Side-chain replacements in a minibinder against a Bacillaceae replication protein

The target is a replication protein from Bacillaceae, possibly a single domain of it: MKYSQEQLTKHFGHPAGFSRTSNTLIRLFTLLESFNSDTAGLYAYLRSCRNTTDPKMQGIVWRSPEYLQAQSGLGRKAFDSRLAVLKKYGLVDTVKSPVVANKDYFVVLDPLSRDEFITRYPDQIDAFFTVVDEINDRTAADRDRR

The starting binder is a 65-residue minibinder: MSEEEAREELLKIVRYRLFDLKLDEINAFADANRKYGTGSKEAERKYQEAKQRYEDYRKKYKDLL

Predicted structure:
Amino acid sequence: MKYSQEQLTKHFGHPAGFSRTSNTLIRLFTLLESFNSDTAGLYAYLRSCRNTTDPKMQGIVWRSPEYLQAQSGLGRKAFDSRLAVLKKYGLVDTVKSPVVANKDYFVVLDPLSRDEFITRYPDQIDAFFTVVDEINDRTAADRDRR
Amino acid sequence: MSEEEAREELLKIVRYRLFDLKLDEINAFADANRKYGTGSKEAERKYQEAKQRYEDYRKKYKDLL
């Protein structure tokens, strides 16, 4: 074996580890404009990279944007556009380095709770319910044509 | 509590209740229209009642929304 487990863990995480994804992110944020599955996937990736052990660096991703783009599997344009959506909806921000002048890092923020999302984005929820109503109306119409 | 704060608190309550009532209607529709069995008169009645509760509640608060 060429590389130690410690060296591999720095890049890929521990192989027994898990990345959890919020159901609010996967099932509710995807109702927002331009927030598709690739956007949710990018968030999950960035969240898996964020610092959780140093309280002074909580939520910060120290890797370069180029490294993150490469490991995300997205092309540059797709990465930039999905990241912009994450910033728009308050899931990622930038913070200034406390050590290196003119250096910014990404910070990965927690999604809204389900209750917060429902009260914050009622129009997007109503739009989804309208689609469900249309599906159900078609089902009922097909049943009645029999 | 200011009038604005009271209105905003009421709006949160109304939006959450509308969410619950709409889910009740959607779930009752699914029950009344089960693919692998026949719907019952009771299931269809429950669906129509859930639909009416949603519509009545939304109408009651239409000026707030």

All structures and binding outcomes described here are computed predictions, and none comes from an experiment.

Round 1 makes the replacements I13E and G37A in the starting binder and is predicted to improve binding. Neither position, in the first helix and the following loop respectively, holds a steady target contact before or after, but binder Tyr36 now packs against target Arg143. Alanine may stiffen the loop, although the replacements are not tested separately. This variant becomes the template for further replacements.

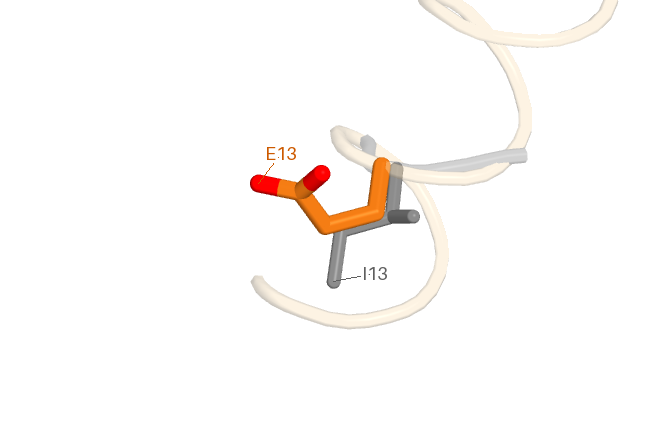
I13E, with the old side chain gray and the new one orange; target residues, otherwise blue, are too distant to be drawn. Dashes in these pictures mark polar contacts in a single prediction; the discussion ignores those that don't recur across predictions.

In round 2, F19L is predicted to diminish binding. Binder Phe19, in the first helix, rests on a hydrophobic patch formed by target Ile118, Ile125 and Phe129, whereas the leucine variant cannot be placed reliably on the target. Leucine is also nonpolar, so the loss suggests that the patch needs the size or flat face of the phenyl ring.

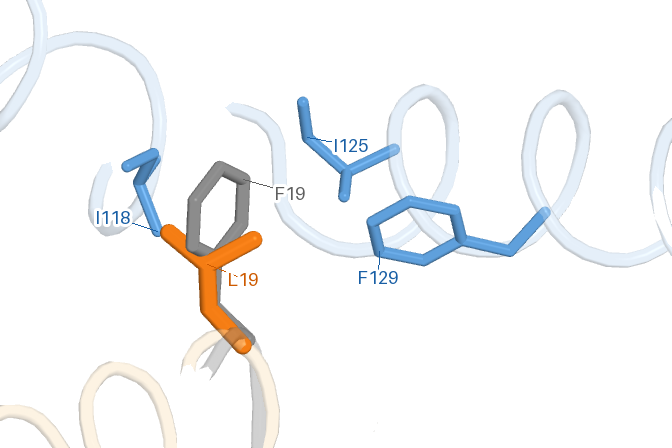
F19L, overlaid on the template's pose, with target Ile118, Ile125 and Phe129.

Round 3 combines R15F and N33E, and predicted binding is much weaker. In the template, binder Arg15 lies against target Pro122 and hydrogen-bonds to the backbone of Thr119, while binder Asn33 hydrogen-bonds to target Arg143. Phenylalanine cannot donate the backbone bond, and glutamate could in principle pair with Arg143, but the variant's placement is too uncertain to show which replacement is responsible.

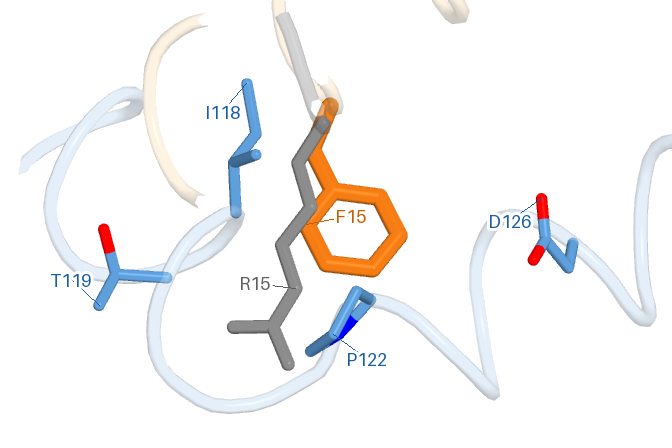
R15F with target Ile118, Thr119, Pro122 and Asp126.

With Y36M, the round 4 variant is predicted to bind far worse. Binder Tyr36, at the end of the first helix, packs against target Arg143, and no dependable binding position emerges with methionine. An aromatic ring offers arginine a flat surface that a flexible chain lacks, which may explain the loss.

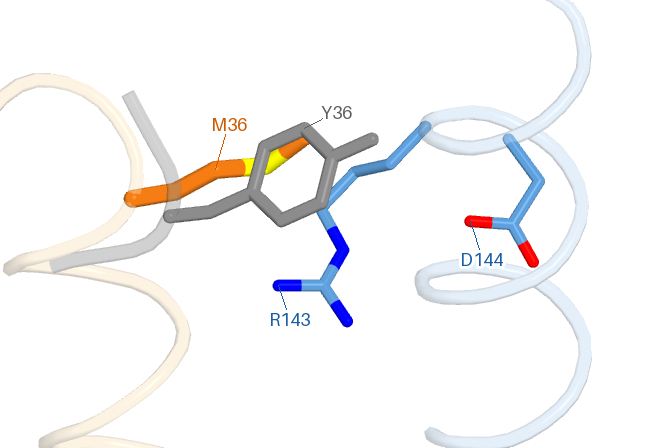
Y36M with target Arg143 and Asp144.

Round 5 pairs F19L with R58Y and is predicted to impair binding severely. Besides removing the ring from the hydrophobic patch, it takes away the charge with which binder Arg58, in the second helix, forms a salt bridge to target Asp126. The variant's pose is unresolved. The drop exceeds that for F19L alone, suggesting an added cost from R58Y.

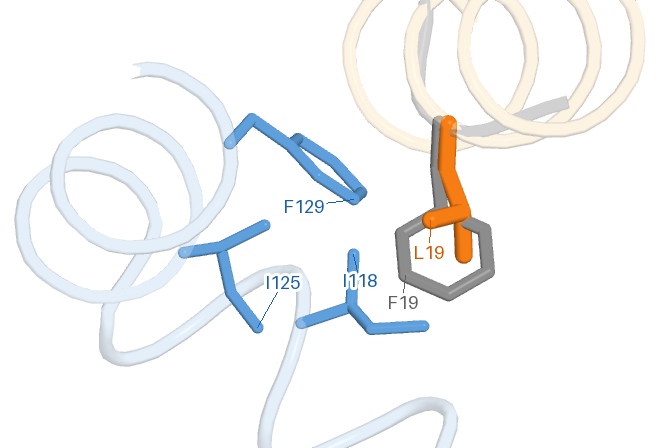
F19L, overlaid on the template's pose, beside target Ile118, Ile125 and Phe129.

R15I and Y16N, in round 6, are predicted to diminish binding sharply. Isoleucine cannot reproduce the hydrogen bond from binder Arg15 to the target backbone, and asparagine offers less surface than binder Tyr16, which packs against target Asp115 and Thr119. Either could contribute, and the model finds no reliable arrangement for the complex.

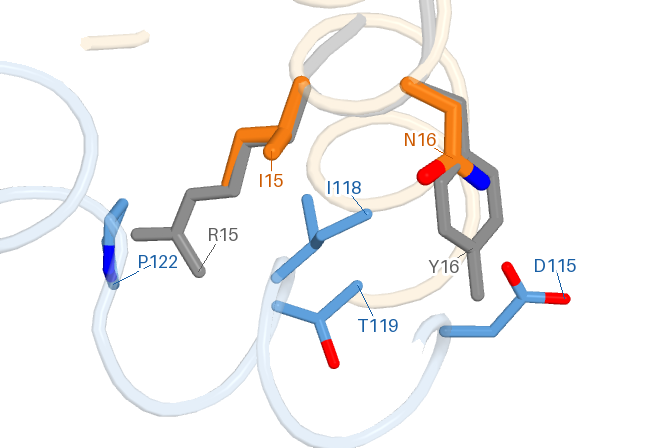
R15I and Y16N, overlaid on the template's pose, with target Asp115, Ile118, Thr119 and Pro122.

Round 7 introduces K22R and R58Q, and predicted binding is weaker. Binder Lys22, in the first helix, lies across target Phe129 and forms a salt bridge with Asp133. The variant docks differently, with Arg22 pairing with target Asp93, hydrogen-bonding to the Thr94 backbone and touching Val95. Binder Gln58 has no lasting contact in place of the bridge to target Asp126. Keeping a positive charge at position 22 is thus not enough to hold the original pose in this pair.

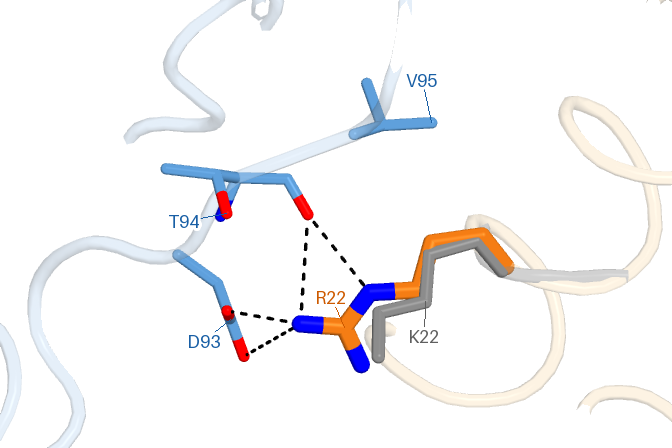
K22R, with the old binder overlaid on the new pose, beside target Asp93, Thr94 and Val95.

The round 8 variant, carrying E25S and I26L, is predicted to bind much worse. Binder Glu25 sits near the like charge of target Asp133, so serine might be expected to relieve repulsion. Its neighbour Ile26, however, packs against target Phe129 and Val132, where leucine's different branching may fit poorly. With the variant's pose uncertain, the two effects cannot be separated.

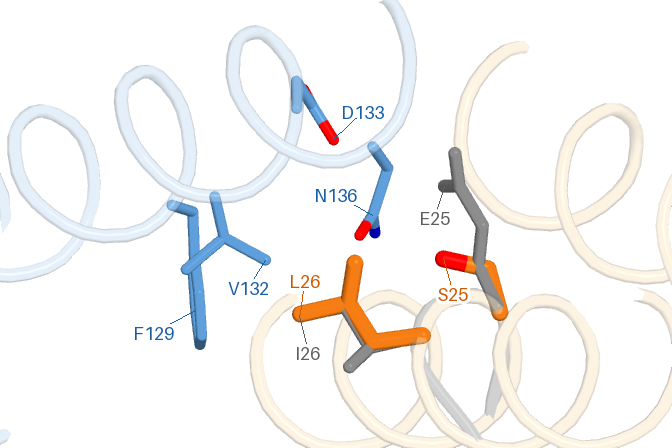
I26L and E25S, overlaid on the template's pose, with target Phe129, Val132, Asp133 and Asn136.

In round 9, F29H leaves predicted binding essentially unchanged. Binder Phe29 packs against target Asn136 and Thr139, whereas the more polar His29 keeps no consistent contact and the binder adopts another pose. The similar outcome therefore does not show that histidine fits the original site, and the template keeps Phe29.

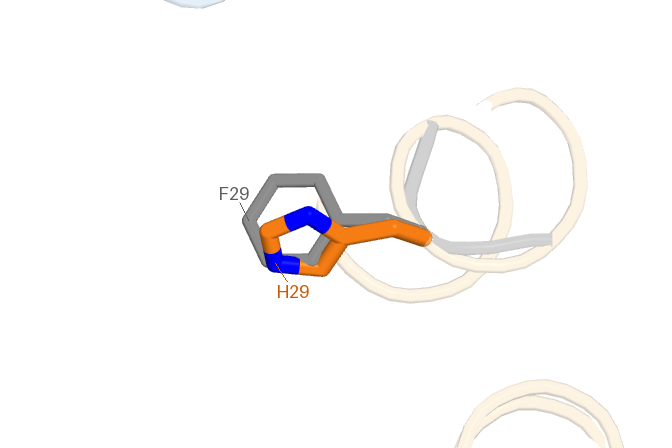
F29H, with the old binder overlaid on the new pose and no target residue near enough to draw.

Round 10 tests K22Y with F29S, which together are predicted to impair binding. The pose again shifts. Binder Tyr22 packs against target Phe128, Phe129 and Val132 but cannot form lysine's salt bridge to Asp133, and binder Ser29 loses the contacts with target Asn136 and Thr139. The added aromatic packing apparently fails to offset these losses.

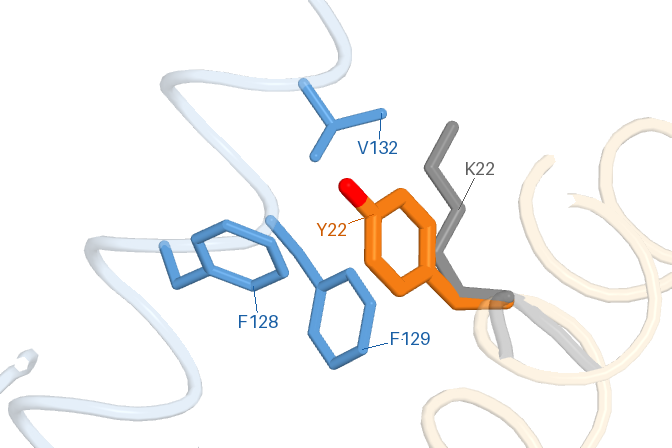
K22Y, with the old binder overlaid on the new pose, beside target Phe128, Phe129 and Val132.

For F19L with K22M, in round 11, predicted binding is far weaker. Both binder positions contact target Phe129 in the template, and the variant has no well-defined placement. Methionine keeps a long chain but drops the charge that pairs with target Asp133, a plausible reason why this pair fares worse than F19L alone.

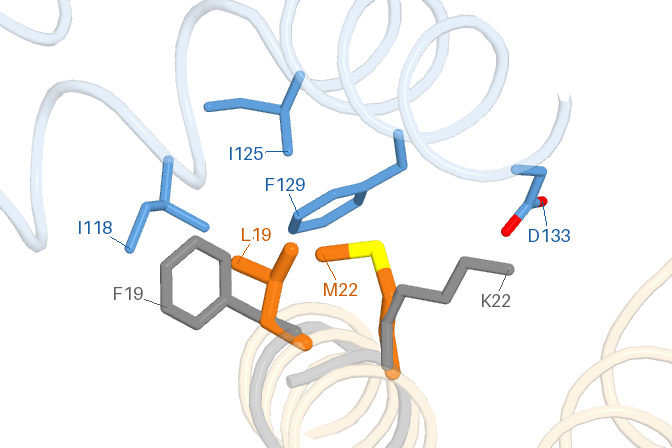
K22M and F19L, overlaid on the template's pose, with target Ile118, Ile125, Phe129 and Asp133.

Round 12, with K22L and I26F, is predicted to diminish binding. Leucine at binder position 22 cannot form the bridge to target Asp133, and a ring at position 26 may crowd target Phe129 and Val132. Both explanations remain tentative because the variant does not dock convincingly.

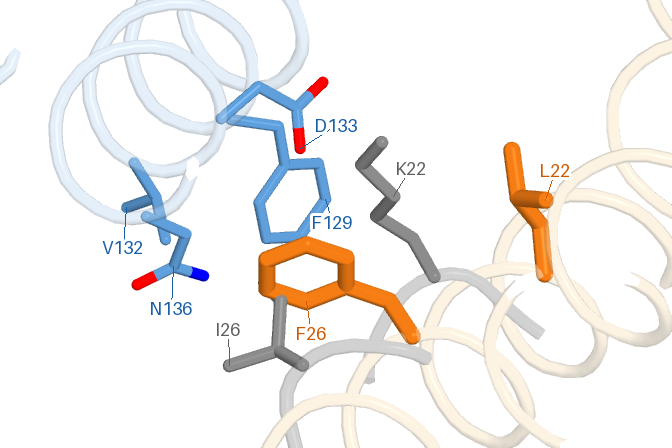
I26F and K22L, overlaid on the template's pose, with target Phe129, Val132, Asp133 and Asn136.

The replacements in round 13 are F19H and A32Y, and the variant is predicted to bind worse. Histidine puts a smaller, polar ring where binder Phe19 meets the hydrophobic patch, and tyrosine adds bulk where binder Ala32 only grazes target Arg143. No trustworthy pose results, but the outcome agrees with a preference for a large nonpolar ring at position 19.

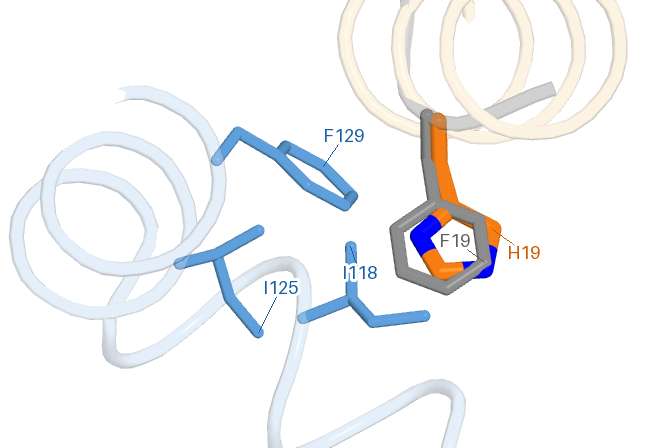
F19H, overlaid on the template's pose, with target Ile118, Ile125 and Phe129.

Round 14 brings Y16I and T38R, which are predicted to boost binding greatly. Binder Ile16 packs against target Asp115 and Thr119 as tyrosine did, and loop position 38 stays without a steady contact. The differences appear elsewhere: binder Phe19 now packs against target Arg114 and binder Asp20 forms a salt bridge with it, while binder Tyr36 leaves target Arg143. The smaller isoleucine may let the helix settle closer to Arg114, though a contribution from Arg38 cannot be excluded. This variant becomes the template.

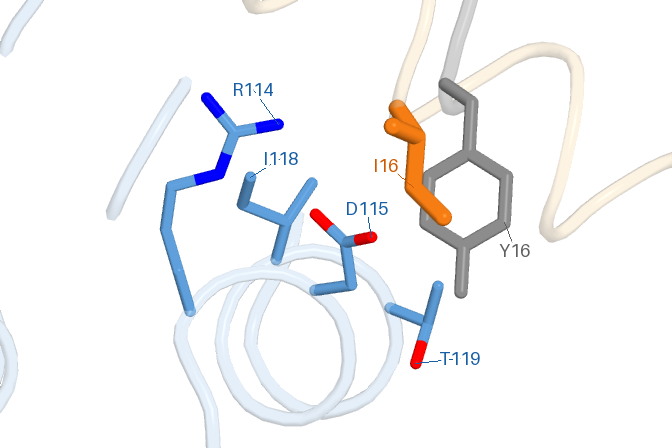
Y16I with target Arg114, Asp115, Ile118 and Thr119.

In round 15, K12T and the reversion I16Y are predicted to impair binding substantially. Binder Thr12 touches target Thr119 as Lys12 did. Binder Tyr16 hydrogen-bonds to target Asp115 but no longer packs against Thr119, and binder Phe19 and Asp20 both lose target Arg114. Since Arg38 is still present, this supports linking the Arg114 contacts to Ile16, although K12T may share in the loss.

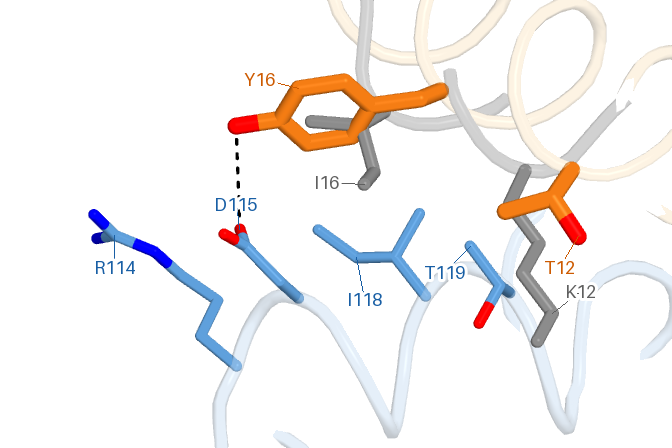
I16Y and K12T with target Arg114, Asp115, Ile118 and Thr119.

Round 16 makes the single replacement S40D, and predicted binding is stronger. This binder loop position has no steady target contact as either serine or aspartate, yet binder Tyr36 regains its packing against target Arg143. Aspartate may stabilize the start of the second helix and so position the nearby tyrosine, but the contacts do not establish a mechanism. The template now includes Asp40.

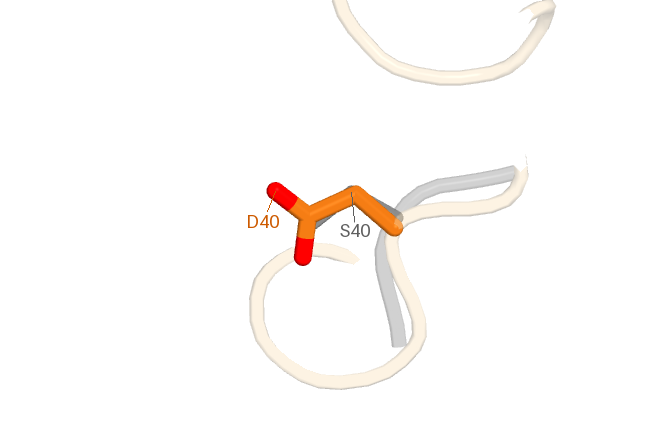
S40D, with no target residue near enough to draw.

With R15F and I16V, round 17 is predicted to diminish binding. Binder Phe15 still lies against target Pro122, but the shorter Val16 keeps only target Asp115 and loses Thr119. Binder Phe19 also loses a contact with target Leu28 that is present in the template. Valine may be too small here, though the effect of R15F is not separated from it.

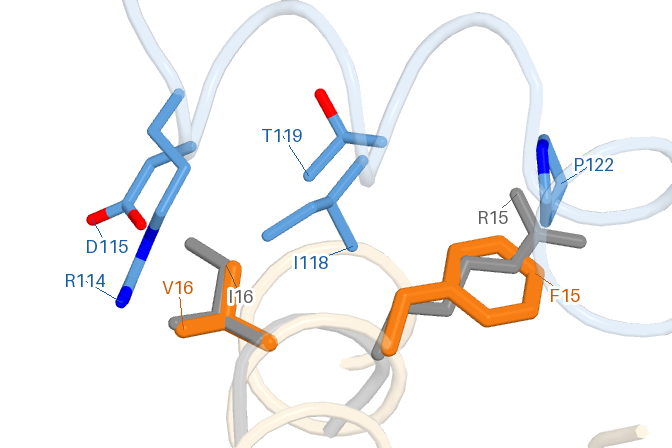
I16V and R15F with target Arg114, Asp115, Ile118, Thr119 and Pro122.

In round 18, L23F makes no appreciable difference to predicted binding. Leucine and phenylalanine at this position in the binder's first helix both pack against target Phe129, suggesting room for a larger nonpolar group but no benefit from it. The template keeps Leu23.

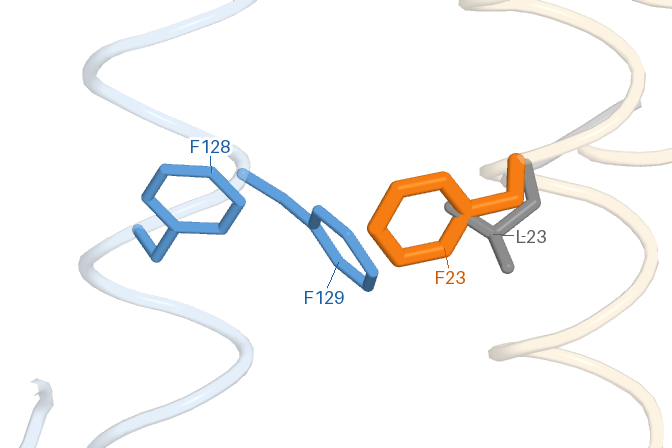
L23F with target Phe128 and Phe129.

The best design overall is the round 16 template, which carries I13E, Y16I, G37A, T38R and S40D. It is predicted to bind far better than the starting binder, and its interface is modelled with confidence.

Its sequence is: MSEEEAREELLKEVRIRLFDLKLDEINAFADANRKYARGDKEAERKYQEAKQRYEDYRKKYKDLL

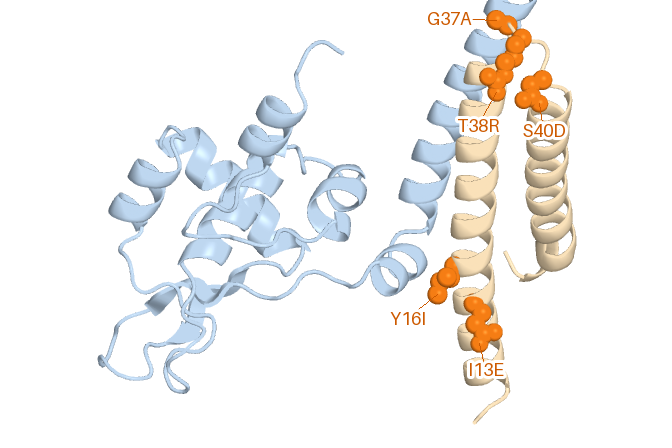
The final complex, with the target pale blue, the binder pale orange and the side chains that differ from the start as orange spheres.

The predictions favor a binder whose first helix lays nonpolar side chains along the target's helical surface. At its centre, binder Phe19 covers target Leu28, Arg114, Ile118, Ile125 and Phe129, supported by binder Ile26 and by leucine or phenylalanine at position 23. Binder position 16 appears to need a medium-sized aliphatic side chain, with isoleucine reaching both target Asp115 and Thr119. Farther along, the favored binder keeps Phe29 against target Asn136, Thr139 and Ala140, Asn33 hydrogen-bonded to target Arg143, and the aromatic Tyr36 packed on Arg143 and hydrogen-bonded to Asp144.

Around this core, the predictions favor complementary charges, with binder Asp20, Lys22 and Arg58 facing target Arg114, Asp133 and Asp126, respectively. They also favor aspartate at binder position 40, outside the interface. The clearest replacements to avoid in the binder are leucine at 19 and methionine at 36, each predicted to impair binding on its own. Variants that replace Arg15, Lys22, Ile26 or Arg58 are also consistently predicted to bind worse, although that evidence comes only from paired replacements.